# Side-chain replacements in a minibinder against a Eubacterium phosphoesterase

The surface covered by the binder on its target, a phosphoesterase from Eubacterium, was formed mostly by loops. It comprised a hydrophobic patch of phenylalanine, tyrosine and valine, a polar stretch containing histidine and glutamine, and a pair of arginines.

Target sequence: MKERGDNMRILVISDSHGQLGNLNEILKEAGKVDRVIHLGDAVGQDEEIREMCGCPVTIVRGNCDFYSKNELVEIVEEENVKIFATHGHRFNVEYSVNDLCNAAREEGCSVALYGHTHVPDVSYCKDVLVMNPGSISRPRQASGRPTYGIVTIGSNGEARADTYSL

Starting binder sequence: QSKRKLSKAEIREKFRKKMKKLRRFYRAVQLHAGDMSKRDLEDSLDSYRNMMKQAREKYRKAMQ

The two are predicted to dock like this:
Amino acid sequence: MKERGDNMRILVISDSHGQLGNLNEILKEAGKVDRVIHLGDAVGQDEEIREMCGCPVTIVRGNCDFYSKNELVEIVEEENVKIFATHGHRFNVEYSVNDLCNAAREEGCSVALYGHTHVPDVSYCKDVLVMNPGSISRPRQASGRPTYGIVTIGSNGEARADTYSL
Amino acid sequence: QSKRKLSKAEIREKFRKKMKKLRRFYRAVQLHAGDMSKRDLEDSLDSYRNMMKQAREKYRKAMQ
């Protein structure tokens, strides 16, 4: 049971592409988290991911999830913060986050999470906090290190996002 | 601690089902290759190879 005054912590991962070897280490480094969001390209490993995490897990459909019945977008609400979670392949995120940002605002979300590019990023688009956790298995940024993200929500409903590398 | 030991028959059937799903995934990659980006195609093929390797290793260990 979460104590009053504790921050809500959400682990955000993406683009595992059939390789979950880093997930246990990520869970240890993240510490106590209240839920996990996997932003897609889980390629049929949904149940394995849920078993490893041991807490509520939201998984959205990526472009390589051909037979997935998961939604393309999930709206996650915690502590009065609405989070727009998507893989991003339908929002042109390889070019810019503008379409994602607009879609999140239309849904009343103050946080937008995307994957697909395999590159970690945290930015603001207008009043929306935007984060890409990068890939836990197939990083494309220069460091070449697998990455993940944490969204932290305070009891007053303020959110922040941070990315970490292994 | 929640995992329970499977019989060899159950392990074989679980493996057979997994291999069937992986081959269907590969066929889907082939069918969609023409309208996939180069990066998405590479990611999908790598996913297939990794999951095949993992499934075969898991099966071999379980059947020892």
């Amino acid at each position: 049971m979460k104590e009053r005054g504790d921050n809500m912590r959400i682990l955000v991962i993406s683009d595992s592409h059939g390789q979950l070897g880093n997930l246990n280490e990520i869970l240890k480094e993240a510490g106590k988290v209240d839920r996990v969001i996997h932003l897609g390209d889980a390629v049929g490993q949904d149940e394995e991911i849920r078993e490893m995490c041991g807490c509520p897990v939201t998984i959205v459909r990526g472009n390589c999830d051909f037979y997935s019945k998961n939604e393309l977008v999930e709206i996650v609400e915690e502590e009065n913060v609405k989070i727009f979670a998507t893989h991003g392949h339908r929002f042109n995120v390889e070019y810019s986050v503008n379409d994602l940002c607009n879609a999140a605002r239309e849904e009343g979300c103050s946080v937008a999470l995307y994957g697909h590019t395999h590159v970690p990023d945290v930015s603001y688009c207008k009043d929306v906090l935007v984060m890409n956790p990068g890939s836990i298995s197939r990083p494309r940024q220069a460091s070449g290190r697998p990455t993940y993200g944490i969204v932290t929500i305070g009891s007053n409903g303020e959110a922040r996002a941070d990315t970490y590398s292994l | 601690q929640s995992k329970r030991k499977l019989s060899k028959a159950e392990i074989r059937e679980k493996f057979r089902k997994k291999m069937k799903k992986l081959r269907r995934f590969y066929r889907a990659v082939q069918l969609h290759a023409g309208d996939m980006s180069k990066r998405d195609l590479e990611d999908s093929l790598d996913s297939y190879r990794n999951m095949m390797k993992q499934a075969r290793e898991k099966y071999r260990k379980a059947m020892q």

The 64-residue binder laid two helices across this surface. Helix 1 packed against target V43, F66 and Y67, while helix 2 ran from target R138 and R140 past H17 and G18 to Q45. Every structure and every effect described here came from computational prediction, and none was measured. Each variant was made from, and compared with, the best design at that point, termed the parent.

(1) S44->F replaced a helix 2 serine that lightly touched target C64 and F66. The variant was predicted to bind the target worse, and the parent was retained. No reliable binding arrangement emerged, so no contacts could be assigned to the phenylalanine. Its ring was probably too large for the space between the helix and the target.

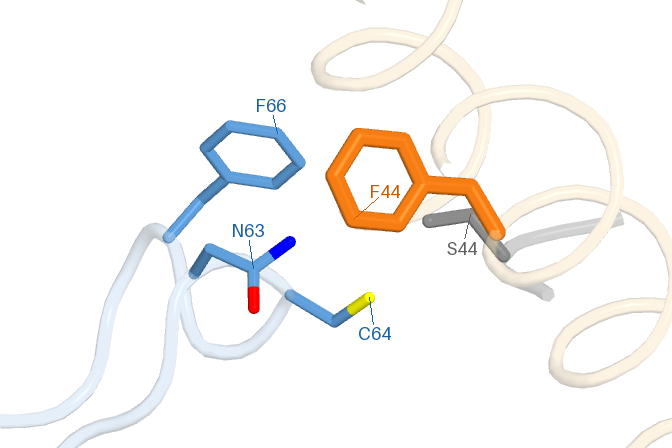
S44->F beside target N63, C64 and F66, with the old side chain in gray, the new one in orange and target residues in blue. In every panel, a dashed line is a polar contact in that particular model; the discussion ignores those that don't recur across predictions.

(2) V29->Y changed a helix 1 valine that rested against target F66. This variant was a worse predicted binder than the parent and was set aside. Its placement on the target was uncertain. A long aromatic side chain with a polar tip may have been unable to fit where the compact valine sat.

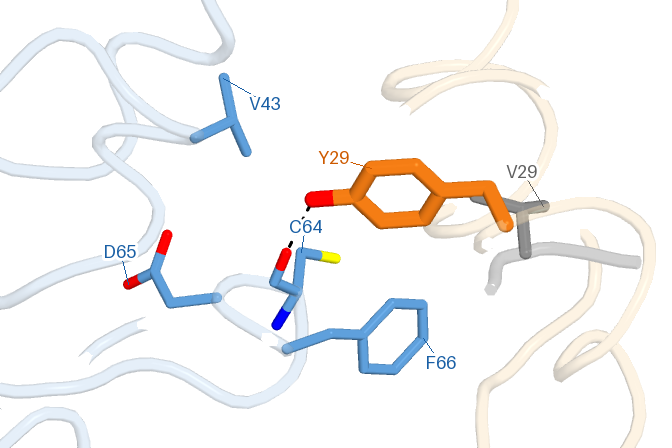
V29->Y with target V43, C64, D65 and F66.

(3) V29->I altered the same contact with target F66. Computed binding after the replacement was about the same, and valine stayed. Isoleucine met F66 as valine had, suggesting that the site accepted a slightly larger branched hydrophobic residue but offered it nothing further to touch.

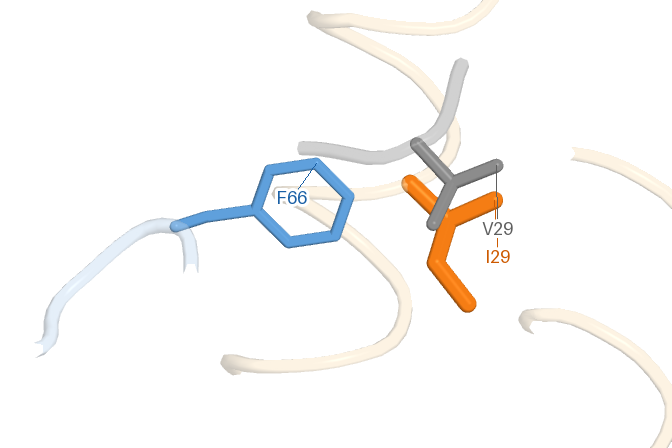
V29->I with target F66.

(4) S44->A removed the hydroxyl from the serine that grazed target C64 and F66. The variant was predicted to bind far better and became the parent. Alanine touched those residues just as lightly, but contacts shifted along helix 2. Binder S47 gained packing against target V43, and binder N50 a hydrogen bond to the backbone of target H17. Binder D40 lost its hydrogen bond to target N63 and approached target E94, while binder M51 lost contact with target G18. A small, nonpolar, helix-favoring residue may have let the helix settle better without burying an unpaired hydroxyl.

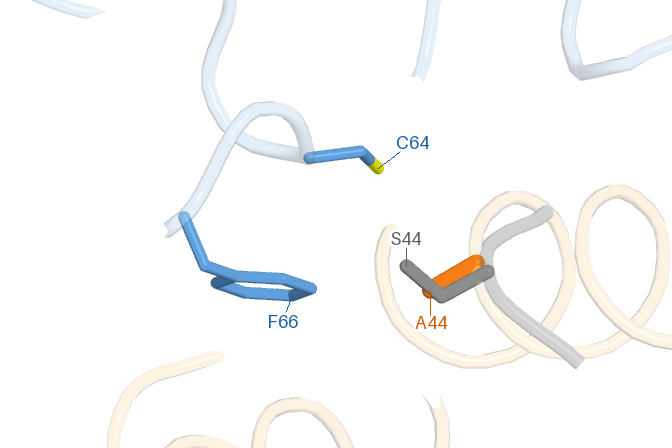
S44->A with target C64 and F66.

(5) K58->E reversed the charge of a helix 2 lysine that had no persistent contact with the target. The variant was a better predicted binder than the parent, and the replacement was carried forward. The new glutamate lay near target E48, a like charge, so the contacts did not explain the gain.

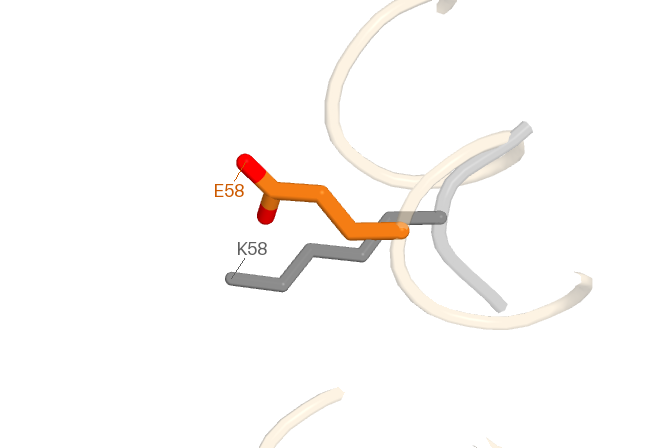
K58->E, with no target residue near enough to be drawn.

(6) A44->L enlarged the alanine lying at the edge of contact with target C64 and F66. Predicted binding after this replacement was far weaker, and alanine was kept. Leucine did pack against both residues, but binder D43 lost its packing with target H17, and the hydrogen bond from binder S47 moved from the side chain of H17 to its backbone. The added bulk probably displaced helix 2, at a cost that new contacts with target R138 and R140 did not repay.

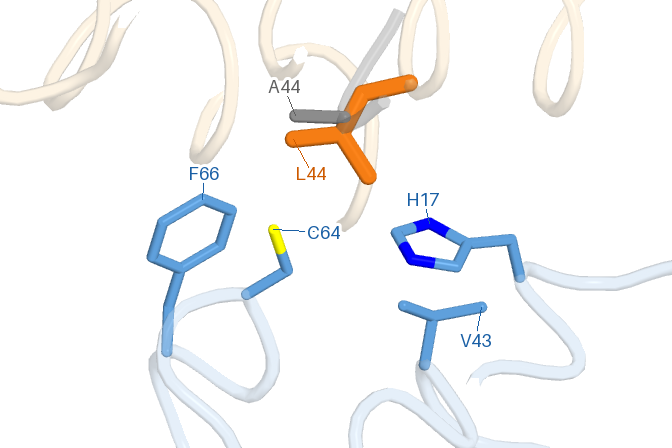
A44->L with target H17, V43, C64 and F66.

(7) M51->L replaced a helix 2 methionine that, in the parent, packed only against target V43. The variant was predicted to bind better and became the new parent. Leucine reached target G18 and Q45 as well as V43. Its branched, less flexible side chain appeared to fill this site more completely while keeping it nonpolar.

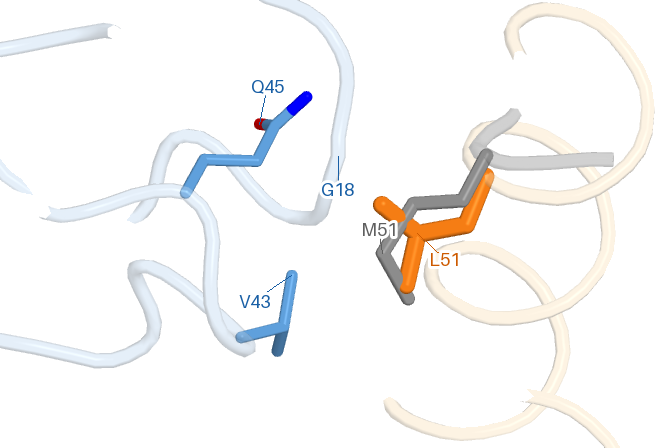
M51->L with target G18, V43 and Q45.

(8) S47->P changed a helix 2 serine that hydrogen-bonded to target H17 and lay against H17 and V43. The variant was a far worse predicted binder than the parent and was discarded. It could not be placed on the target with confidence. Proline lacks the hydroxyl and interrupts helical hydrogen bonding, and either change could have unsettled the middle of the interface.

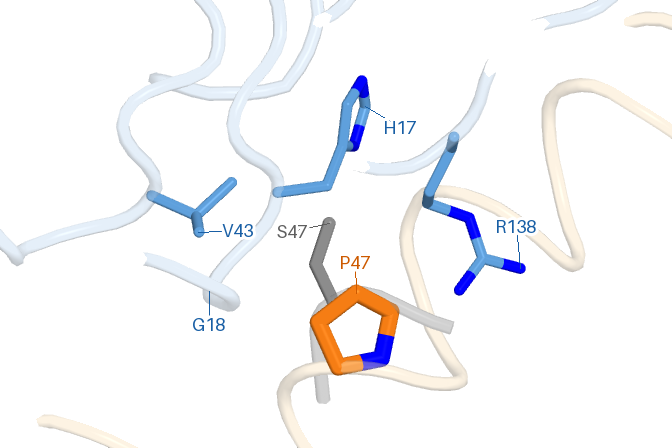
S47->P with target H17, G18, V43 and R138.

(9) F25->Y added a hydroxyl to the helix 1 ring that lay against target V43 and F66. Modelled binding afterwards was about the same, so phenylalanine remained. Tyrosine preserved both contacts and formed a hydrogen bond to the backbone of target C64, while binder A44 packed more closely against F66. The new bond may only have offset the cost of removing the hydroxyl from water.

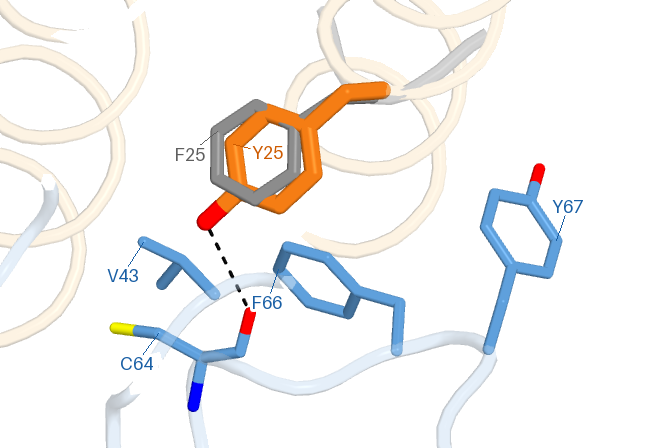
F25->Y with target V43, C64, F66 and Y67.

(10) L51->E put an acidic residue in place of the leucine that contacted target G18, V43 and Q45. The variant was predicted to bind far worse, and leucine was retained. No dependable model of the complex resulted. A carboxylate was probably costly to bury against valine and glycine, neither of which could balance its charge.

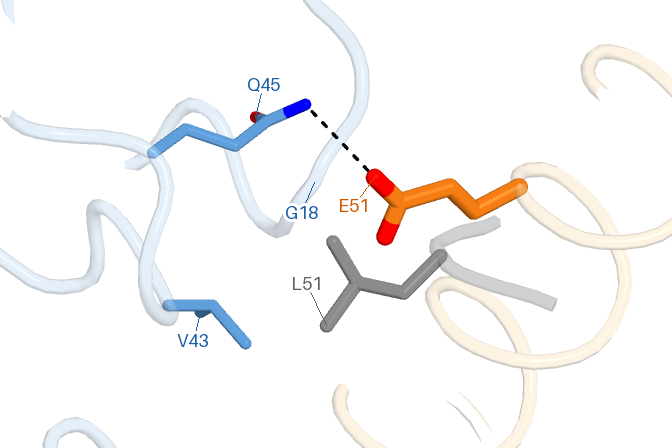
L51->E with target G18, V43 and Q45.

(11) D46->E lengthened a helix 2 aspartate that packed against target R138 and formed a salt bridge with it. The variant was computed to be about as good a binder as the parent and was not adopted. Glutamate kept the packing but lost the salt bridge, which suggested that this particular ion pair contributed little.

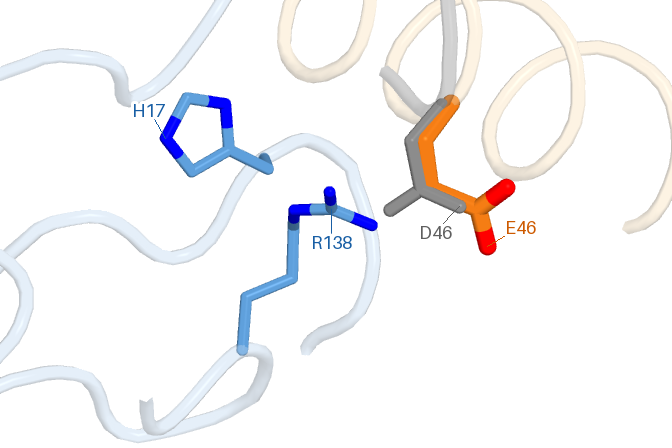
D46->E with target H17 and R138.

(12) E57->R reversed the charge of a helix 2 glutamate that made no lasting contact with the target. Predicted binding after the replacement was essentially unchanged, and the parent stood. Arginine found no partner either, so the position probably lay too far from the target for its charge to matter.

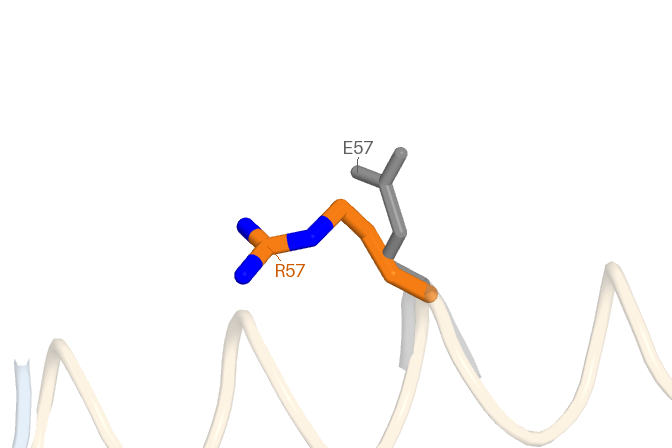
E57->R, with no target residue within drawing distance.

(13) H32->F exchanged a helix 1 histidine that leaned on target F66. The variant was predicted to bind about equally well, and histidine was kept. Phenylalanine made the same contact. Either ring seemed able to cover this side of F66, with no evident reward for greater hydrophobicity.

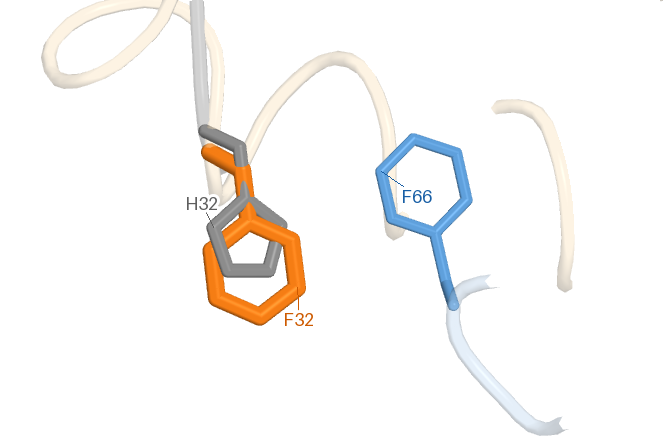
H32->F with target F66.

(14) D40->N neutralized a helix 2 aspartate that sat near the like charge of target E94. As modelled, the variant was about as good a binder as the parent, which was retained. Asparagine only brushed target N63, C64, E94 and H116. Any repulsion from the aspartate was probably mild, and the amide gained no firm interaction.

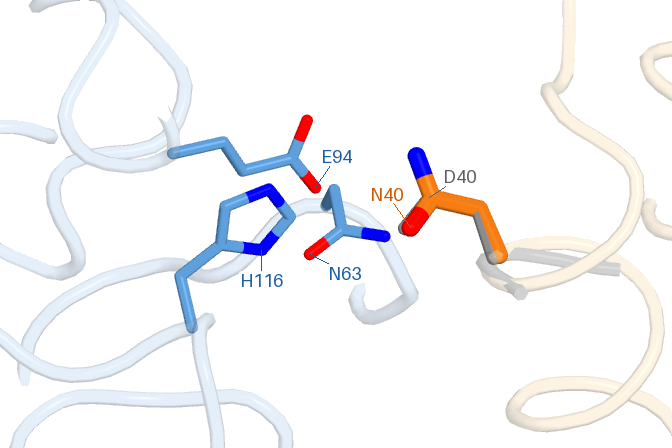
D40->N with target N63, E94 and H116.

(15) S47->L replaced the serine that hydrogen-bonded to target H17 and packed against H17 and V43. Predicted binding after the replacement was far weaker, and serine stayed. The binder took up no well-defined position on the target. Since leucine, unlike proline, suits a helix, the two variants together pointed to a need for small size, the hydroxyl, or both.

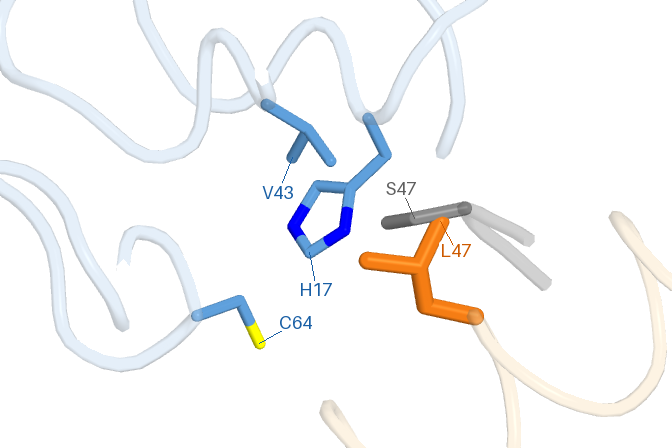
S47->L with target H17, V43 and C64.

(16) A44->E introduced a charge at the alanine that lightly touched target C64 and F66. The variant was predicted to bind far worse and was dropped. Its bound arrangement was too uncertain for contacts to be read. Like phenylalanine and leucine, glutamate probably exceeded the available space, and its charge would also have been poorly matched to these nonpolar neighbors.

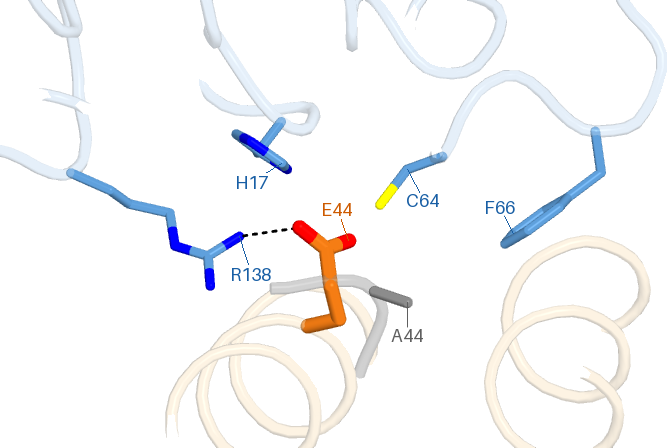
A44->E with target H17, C64, F66 and R138.

(17) E42->K reversed the charge of a helix 2 glutamate in marginal contact with target R138. The variant was a far worse predicted binder than the parent, so glutamate was kept. Lysine placed a positive charge close to R138. Repulsion was the likely cause, since charges act over a distance even where side chains hardly meet.

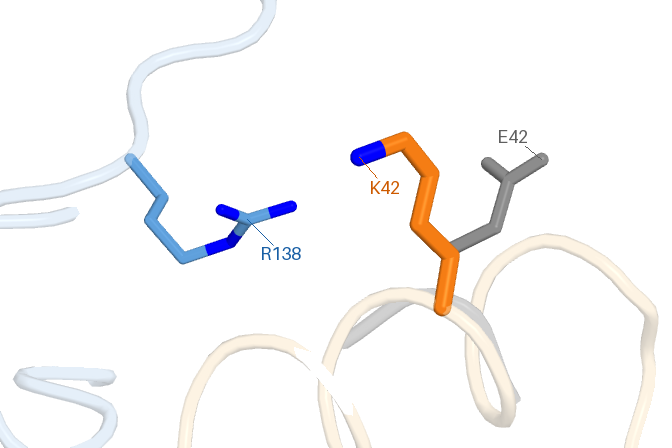
E42->K with target R138.

(18) R39->H changed a helix 2 arginine that formed a salt bridge with target E94 and lay against the like-charged target R140. Computed binding after the replacement was about the same, and arginine remained. Histidine still packed against R140, and binder D43 gained a hydrogen bond to target H118. The loss of an attraction and the relief of a repulsion may have roughly cancelled.

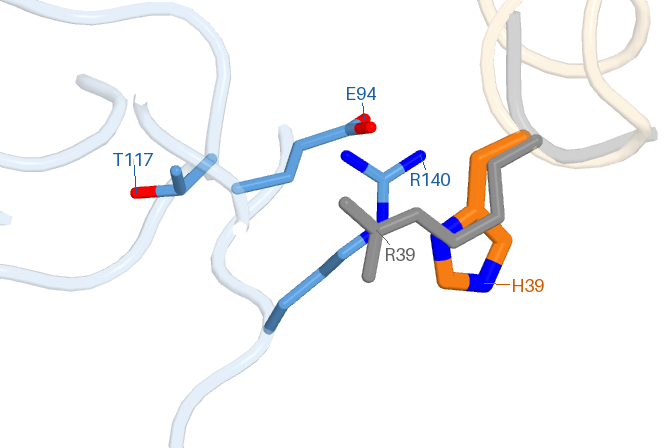
R39->H with target E94, T117 and R140.

(19) F25->I substituted a branched aliphatic side chain for the ring that contacted target V43 and F66. The variant was predicted to bind far worse and was not kept. Isoleucine touched target F66 and Y67 but no longer V43. Binder Y48 now met V43 and the backbone of target C64, and binder A44 packed against C64. However, binder D46 lost its packing with target R138, and binder N50 its contacts with target H17 and G18. The ring's reach to V43 may therefore have helped to hold both helices in position.

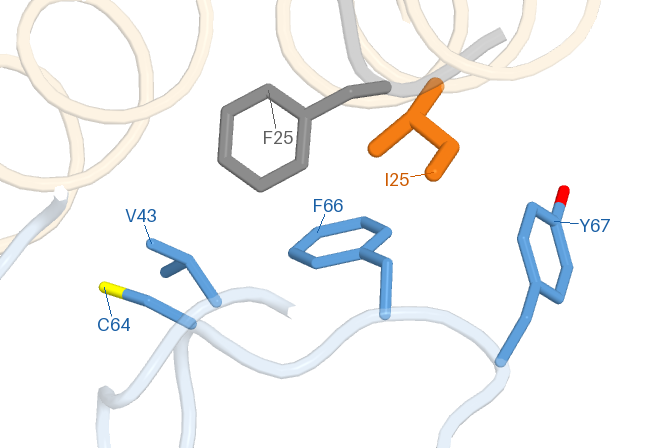
F25->I with target V43, C64, F66 and Y67.

The best design overall was S44->A/M51->L/K58->E. It was predicted to bind far better than the starting design, and its interface was modelled with confidence.

Final binder sequence: QSKRKLSKAEIREKFRKKMKKLRRFYRAVQLHAGDMSKRDLEDALDSYRNLMKQAREEYRKAMQ

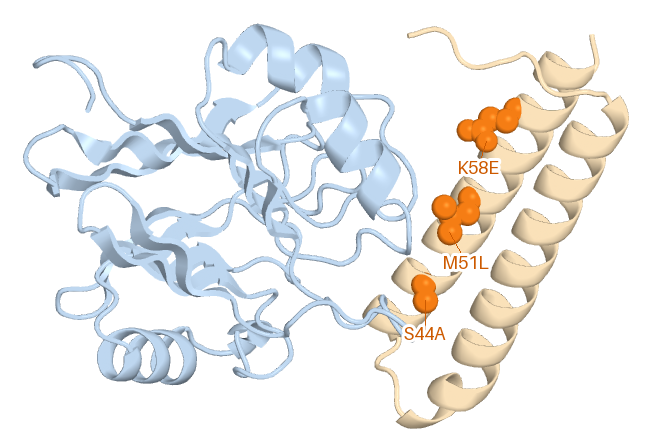
The final complex, with the target in pale blue, the binder in pale orange and the side chains changed by S44->A/M51->L/K58->E as orange spheres.

Taken together, the predictions favored a binder that surrounded target F66 with largely nonpolar side chains, supplied here by F25, A28, V29, H32 and M36. Binder position 25 called for an aromatic ring able to reach target V43, position 29 accepted valine or isoleucine, and position 32 accepted histidine or phenylalanine. Along helix 2, the preferred residues were alanine at 44, serine at 47 beside target H17, and leucine at 51 against target G18, V43 and Q45. Binder N50 and Q54 added hydrogen bonds, although neither was varied.

Opposite target R138 and R140, the predictions favored an acidic binder face, formed by E42, the untested D43, and either acid at 46. Glutamate was also preferred to lysine at 58, for reasons that remained unclear, whereas positions 39, 40 and 57 tolerated the one replacement tried at each. The changes to avoid, by the same predictions, were large side chains at 44, proline or leucine at 47, tyrosine at 29, loss of the ring at 25, a negative charge at 51 and a positive charge at 42.